Substitutions in a nanobody against the BRCT domain of Candida glabrata DNA ligase 4

The starting design was a nanobody (VHH) that sat across a helix and the following loop of the BRCT domain of Candida glabrata DNA ligase 4. All structures and binding outcomes here were computed, not measured. Numbering is sequential along each chain, with no antibody scheme.

Target: VPHFLFHGRIVFLLSDNNNIQKESFMVDAYGGKVTNELSSANLVIVVGAVTQRRINDIRKQISSEVIKQDHPPRIPDMVSEGWLYDCIKQNTQVAEDNYRL

Starting design: QVQLQESGGGLVQAGGSLRLSCAASGQTSNIYFMGWFRQAPGKEREFVALIFLRGDFTYYADSVQGRFTISRDNAETTVYLQMNSLKPEDTAVYYCAAWSPNPGDPRELDRYWGQGTQVTVSS

Modelled complex:
Amino acid sequence: VPHFLFHGRIVFLLSDNNNIQKESFMVDAYGGKVTNELSSANLVIVVGAVTQRRINDIRKQISSEVIKQDHPPRIPDMVSEGWLYDCIKQNTQVAEDNYRL
Amino acid sequence: QVQLQESGGGLVQAGGSLRLSCAASGQTSNIYFMGWFRQAPGKEREFVALIFLRGDFTYYADSVQGRFTISRDNAETTVYLQMNSLKPEDTAVYYCAAWSPNPGDPRELDRYWGQGTQVTVSS
């Protein structure tokens, strides 16, 4: 099993019920890093059902930082957990496009 | 490279309405956000409204919440600012802004500005 599959990925796991232990382990086991800080993340993985209100709150947080800067950080993509599972199944980083929320 | 062209500014009485337009041209397929700022004489440029073009999300300054609505044309990269219940303190040059990925560093966005359009609200 490649231990570098997610090398360079700094992942924020977004969940409404905090049931993220499996996904956190998967990211870590395959060379990624899980962060509790949205501002540190370069990818958001949505785990399970997450309300539109919660997604909107994340976007509001990002937007409030974007408007302050001429060169803000690129926004982390937000993808469904299926991306994580399919990357591992296929032993490669699959395209995010089909999982983008 | 993104170019922005505002239109729709003018003179209006307090309580009235105006609709501003901002058309984007150039490399527009990667634009993440578009929005509006304004600058009154002697003041700093301030945020008005933002729309996220890769989803369905809008964000407003407190001073315009409920009175202004930002929207977009799905067919073109054009955003609109519908300004209702206008007040004299809304008088300013309104600038369109857009953010798209920096071609030299894809971890950053660059902000582009339009030339501005004057909105004057008389009492």

The binder's F47 and its CDR2 residues L50, F52, F57 and Y59 covered the target helix from N56 to I67. In CDR1, Y32 and F33 met the target's V66, R74 and I75, while CDR3 ran along the target loop from Q69 to R74, making several backbone hydrogen bonds. Each variant was built on, and compared with, the best design so far, called the template.

The first variant combined Y32A and F57V, and was a large predicted setback. It had no reliable pose. In the template, Y32 had hydrogen-bonded to the target's R74 and packed against R74 and I75, while F57 lay on the target's N56, R59 and K60. Smaller side chains probably left both patches uncovered.

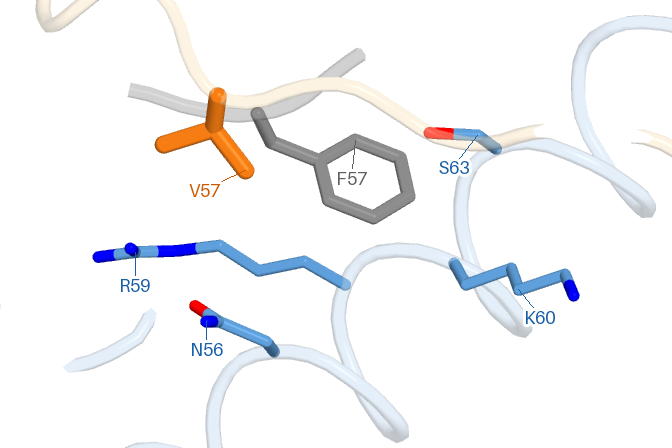
F57V beside target N56, R59, K60 and S63, with the old side chain gray, the new one orange and target residues blue. Dashes in these pictures mark polar contacts in a single prediction; the text goes by what most predictions agree on, which may be fewer bonds.

The F33S and D110Q variant was set against the template, and its predicted binding was far inferior. The complex could not be placed with confidence. Serine offered little to the target's hydrophobic V66 and I75, where F33 had rested, and glutamine may not have reproduced the hydrogen bond from D110 to the target's H71.

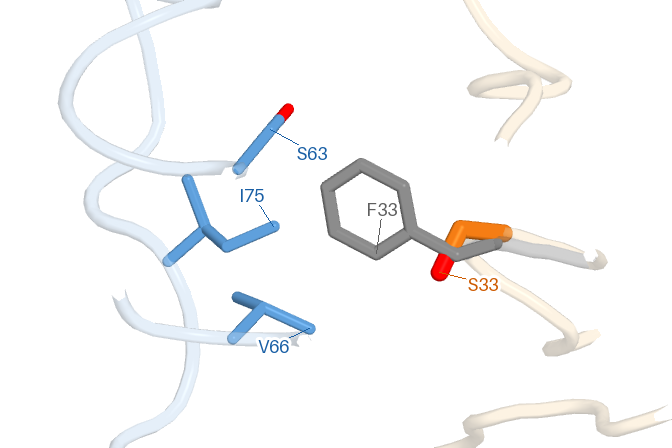
F33S laid onto the template's pose, near target S63, V66 and I75.

With F57G and D110L, the binder was predicted to hold the target much more loosely. No dependable pose emerged. Glycine left nothing to lie along the target's R59 and K60, and a leucine side chain could not hydrogen-bond to H71. Either loss might have been responsible.

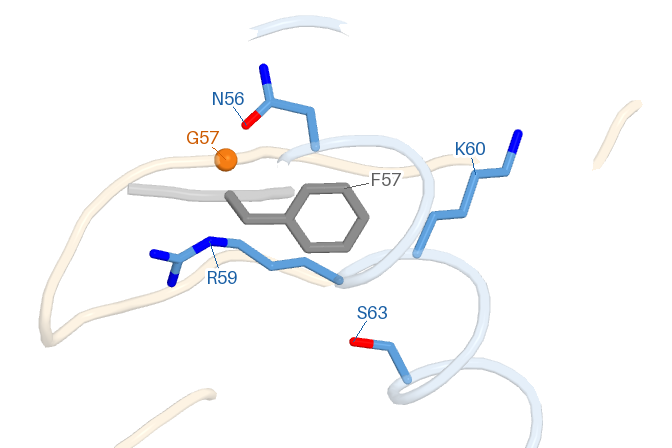
F57G near target N56, R59, K60 and S63.

Y32L with L109P was strongly unfavorable for predicted binding, and the docking was uncertain. The binder's L109 had packed against the target's P72 and R74 and shared a backbone hydrogen bond with P72. Proline lacks the amide hydrogen for such pairing, while leucine at 32 lacked the tyrosine's hydroxyl.

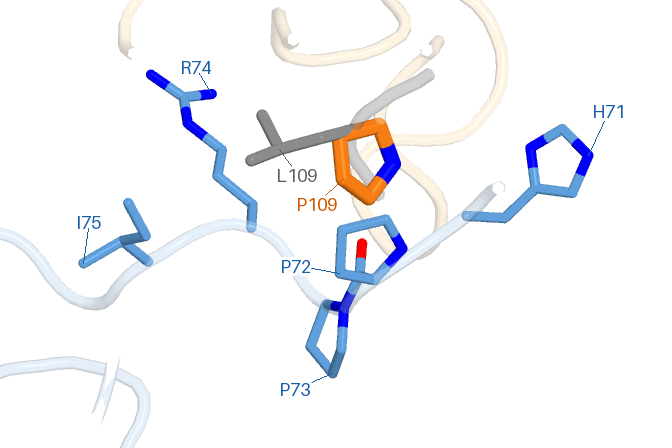
L109P laid onto the template's pose, along target H71 to I75.

W99F with L109I amounted to a predicted setback. Both substitutions were conservative, yet the pose was unresolved. W99 had touched the target's V66 and P72 and hydrogen-bonded to the backbone of Q69, which a phenylalanine ring cannot do. The branching of isoleucine may also have fitted the loop less well.

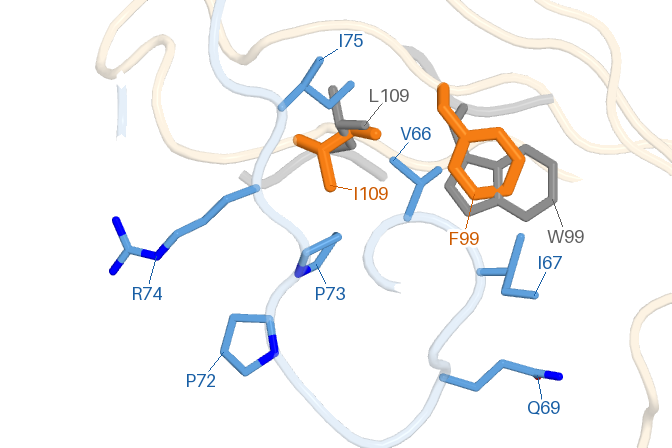
L109I and W99F among target V66, I67, Q69 and P72 to I75.

Compared with the template, the F52I and R111M variant was far inferior in modelled binding, with no trustworthy placement. F52 had lain against the target's R59 and I75. R111 had formed a salt bridge with the target's D70 and hydrogen-bonded to the backbone of I67. Methionine kept much of arginine's length but none of its charge.

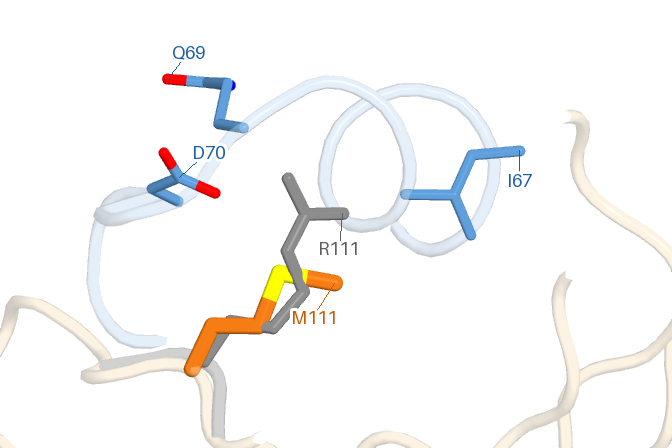
R111M laid onto the template's pose, near target I67, Q69 and D70.

L50M and Y59F together were expected to bind much more loosely. The binder's L50 had packed against the target's S63 and I67, and its Y59 against K60, S63 and S64. The variant gave no firm pose, and those contacts did not explain why such mild changes cost so much.

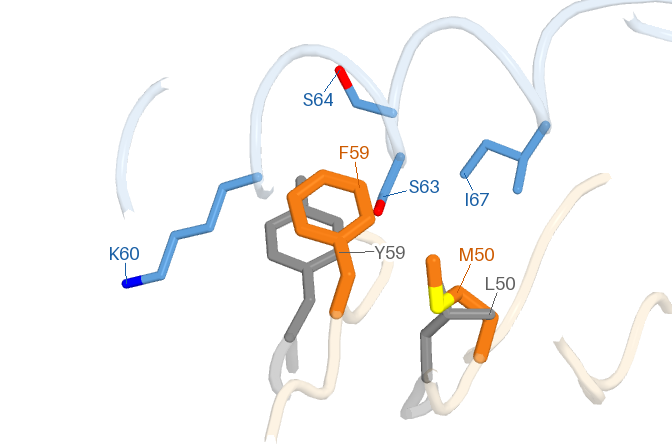
Y59F and L50M near target K60, S63, S64 and I67.

R107Y with E108Y was about neutral for predicted binding. Y107 kept the backbone hydrogen bond to the target's R74 and added packing against G8, R9 and N42. Y108 settled on the target's P73, where the glutamate had only grazed the loop. The binder's D110 gained packing with H71, but F33 lost I75, so gains and losses may have cancelled. The starting design remained the template.

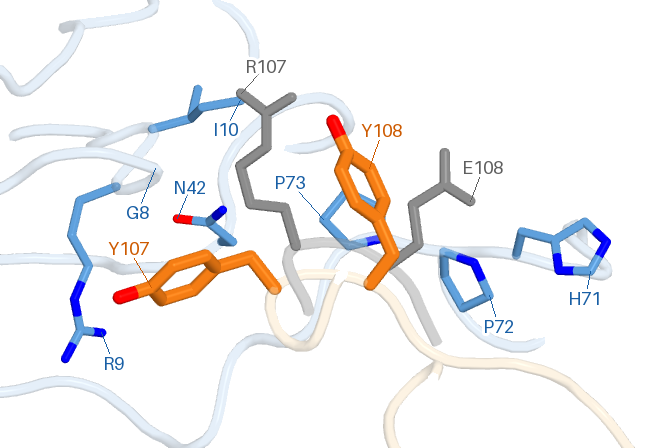
R107Y and E108Y with the old binder laid onto the new pose, near target G8 to I10, N42 and H71 to P73.

For F57A with E108D, the prediction was a large setback, without a credible pose. E108 had made only glancing contact with the target loop, so removing the F57 ring from the helix was the likelier cause. That fitted the valine and glycine variants, although none changed position 57 alone.

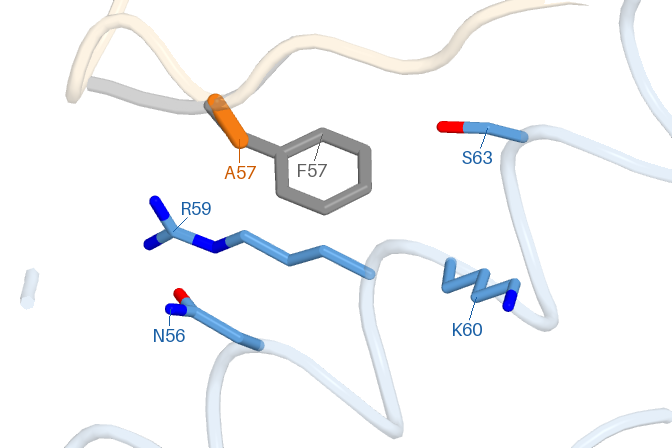
F57A laid onto the template's pose, near target N56, R59, K60 and S63.

The F33Q and E108Q variant proved far inferior to the template in computed binding. Its position on the target was uncertain. Like serine, glutamine at 33 was a polar replacement for a ring that had met the target's V66 and I75. This probably mattered more than neutralizing the peripheral E108.

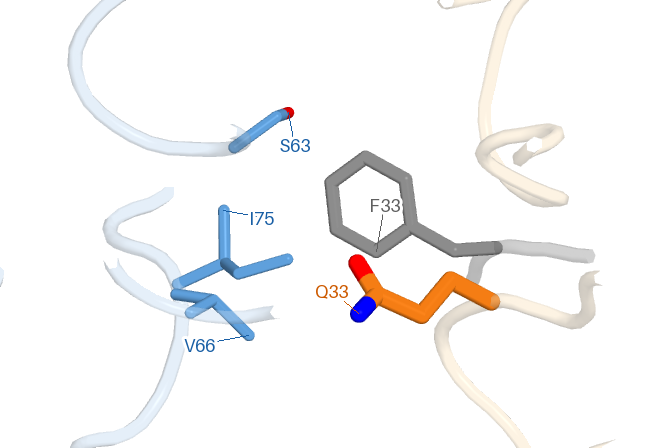
F33Q near target S63, V66 and I75.

Carrying Y59L and L109Q, the binder was predicted to bind far more loosely and found no convincing pose. Leucine offered the target's K60, S63 and S64 less surface than tyrosine had, and glutamine put a polar group where L109 had packed against the target's P72 and R74.

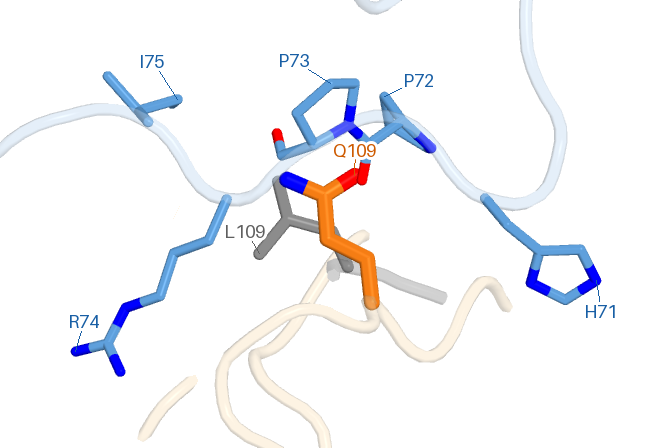
L109Q laid onto the template's pose, along target H71 to I75.

Y32R with L109W was highly unfavorable in the prediction, and the complex was poorly defined. Arginine replaced a ring that had lain on the target's R74 and I75, and tryptophan may have been too bulky beside P72. The pairing left the blame unassigned.

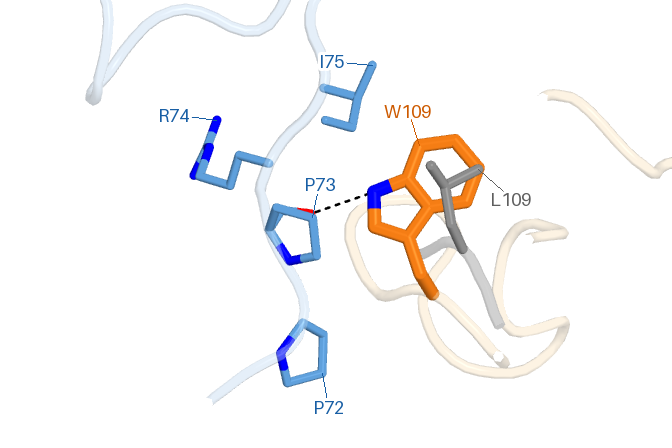
L109W near target P72, P73, R74 and I75.

F52W with R107N was a predicted improvement. W52 kept contact with the target's R59, exchanged I75 for I62 and hydrogen-bonded to S63, which the phenylalanine ring could not do. N107 gave up the backbone bond to the target's R74 and only brushed that region, but shedding a positive charge near R74 may have helped. The binder's R54 gained a salt bridge with the target's D77, while W99 lost its bond to Q69. Both substitutions were carried forward as the new template.

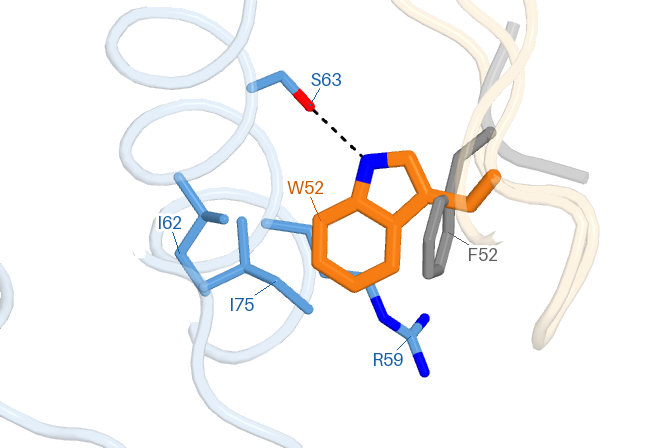
F52W among target R59, I62, S63 and I75.

Set against this template, the L50Y and Y59S variant had far inferior predicted binding and no settled pose. Tyrosine at 50 may have crowded the target's S63 and I67, while serine at 59 removed the ring that had covered K60 and S64.

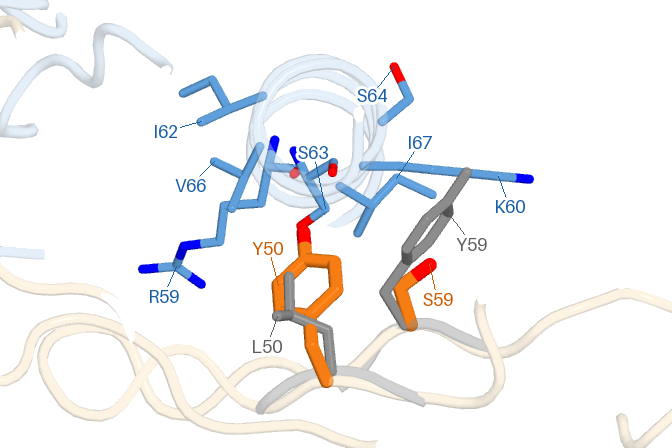
L50Y and Y59S laid onto the template's pose, along the target helix from R59 to I67.

With Y32R and G55D, the binder was predicted to bind much more tightly. Y32 had packed against the target's I75, whereas R32 formed a salt bridge with D77, despite lying near the positive R100. G55 had made no lasting contact, and D55 paired with the target's R59. The binder's R54 lost its bridge to D77, but D105 gained one with R74, and framework residues F37 and R45 reached Q69. Matching charges plausibly drove the gain, though neither substitution was tested alone. The earlier loss with Y32R may therefore have reflected L109W or the different template. This variant became the template.

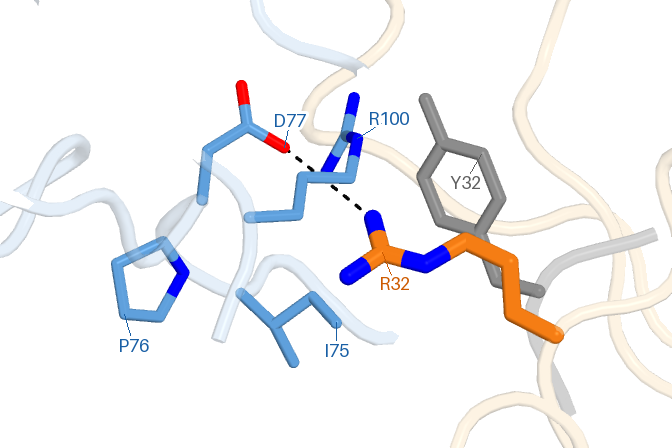
Y32R near target I75, P76, D77 and R100.

Y59Q with R111S was unfavorable for modelled binding. The binder's Q59 still touched the target's K60 and hydrogen-bonded to S63, but no longer packed against S63 or S64. R111 had by now been bonding to the backbone of the target's K68 and Q69, and serine made no steady contact. The binder's F33, F37 and L50 also lost some packing, which new contacts from R32 and D55 apparently did not offset.

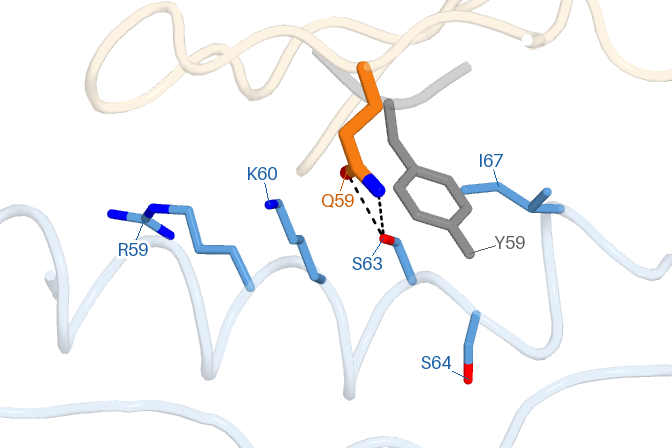
Y59Q near target R59, K60, S63, S64 and I67.

L50P with D105L came out as a large predicted setback. L50 had spanned the target's S63, V66 and I67, but proline reached only I67. L105 lost the aspartate's salt bridge to the target's R74 and found no replacement. The binder's F33 shifted from V66 to I67, and F37 and R45 let go of Q69. New contacts from binder W52 and Y59 to S63 seemed insufficient to compensate.

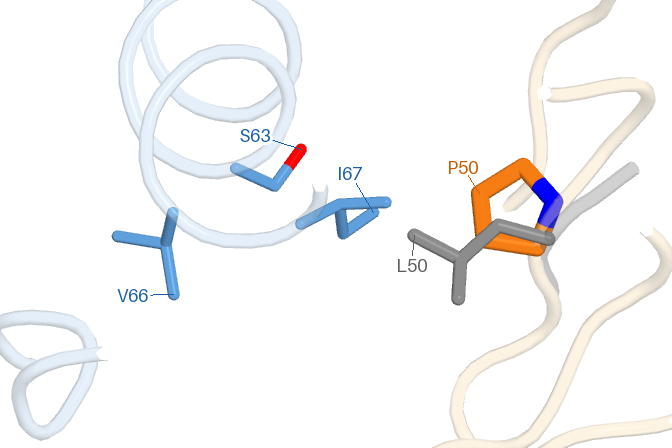
L50P near target S63, V66 and I67.

The S100A and P101A variant was essentially indistinguishable from the template in predicted binding. Neither binder position held a steady target contact before or after, which probably explained the tolerance, although the binder's E108 lost its packing against the target's R74. The template was retained.

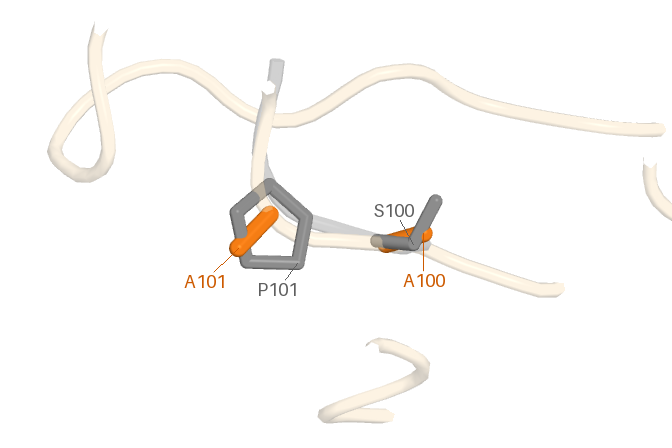
S100A and P101A, with no target residue close enough to be drawn.

The best design overall carried Y32R, F52W, G55D and R107N. It had a confidently modelled interface and was predicted to bind far better than the start.

Final design: QVQLQESGGGLVQAGGSLRLSCAASGQTSNIRFMGWFRQAPGKEREFVALIWLRDDFTYYADSVQGRFTISRDNAETTVYLQMNSLKPEDTAVYYCAAWSPNPGDPNELDRYWGQGTQVTVSS

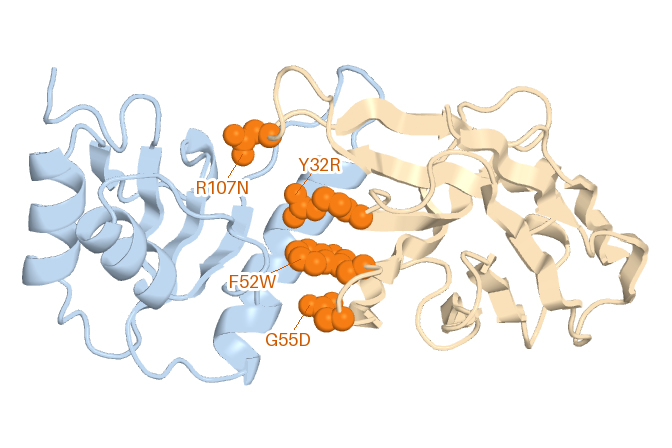
The final complex, with the target pale blue, the binder pale orange and side chains that differ from the start as orange spheres.

Because substitutions came in pairs, the preferences of single positions remained inferences. On the target helix, the predictions favored aromatic cover from binder F57 and Y59 over N56 to S64, with W52 adding packing and a hydrogen bond to S63. The hydrophobic patch of target V66, I67 and I75 suited binder F33, F47, L50 and W99. Along the target loop, the favored binder kept L109 for packing and backbone pairing, and R111 for bonds to the backbone of K68 and Q69. Around this core, the models favored opposite charges: binder R32 against target D77, D55 against R59, and D105 and E108 against R74.

Binder positions 100 and 101 tolerated alanine, and 107 and 108 tolerated tyrosine. The predictions argued against shrinking the rings at 33, 57 and 59, making 33 polar, or giving up the polar side chains at 105, 110 and 111. They also favored leaving the leucines at 50 and 109 alone, since every variant that replaced either, even conservatively, fared worse.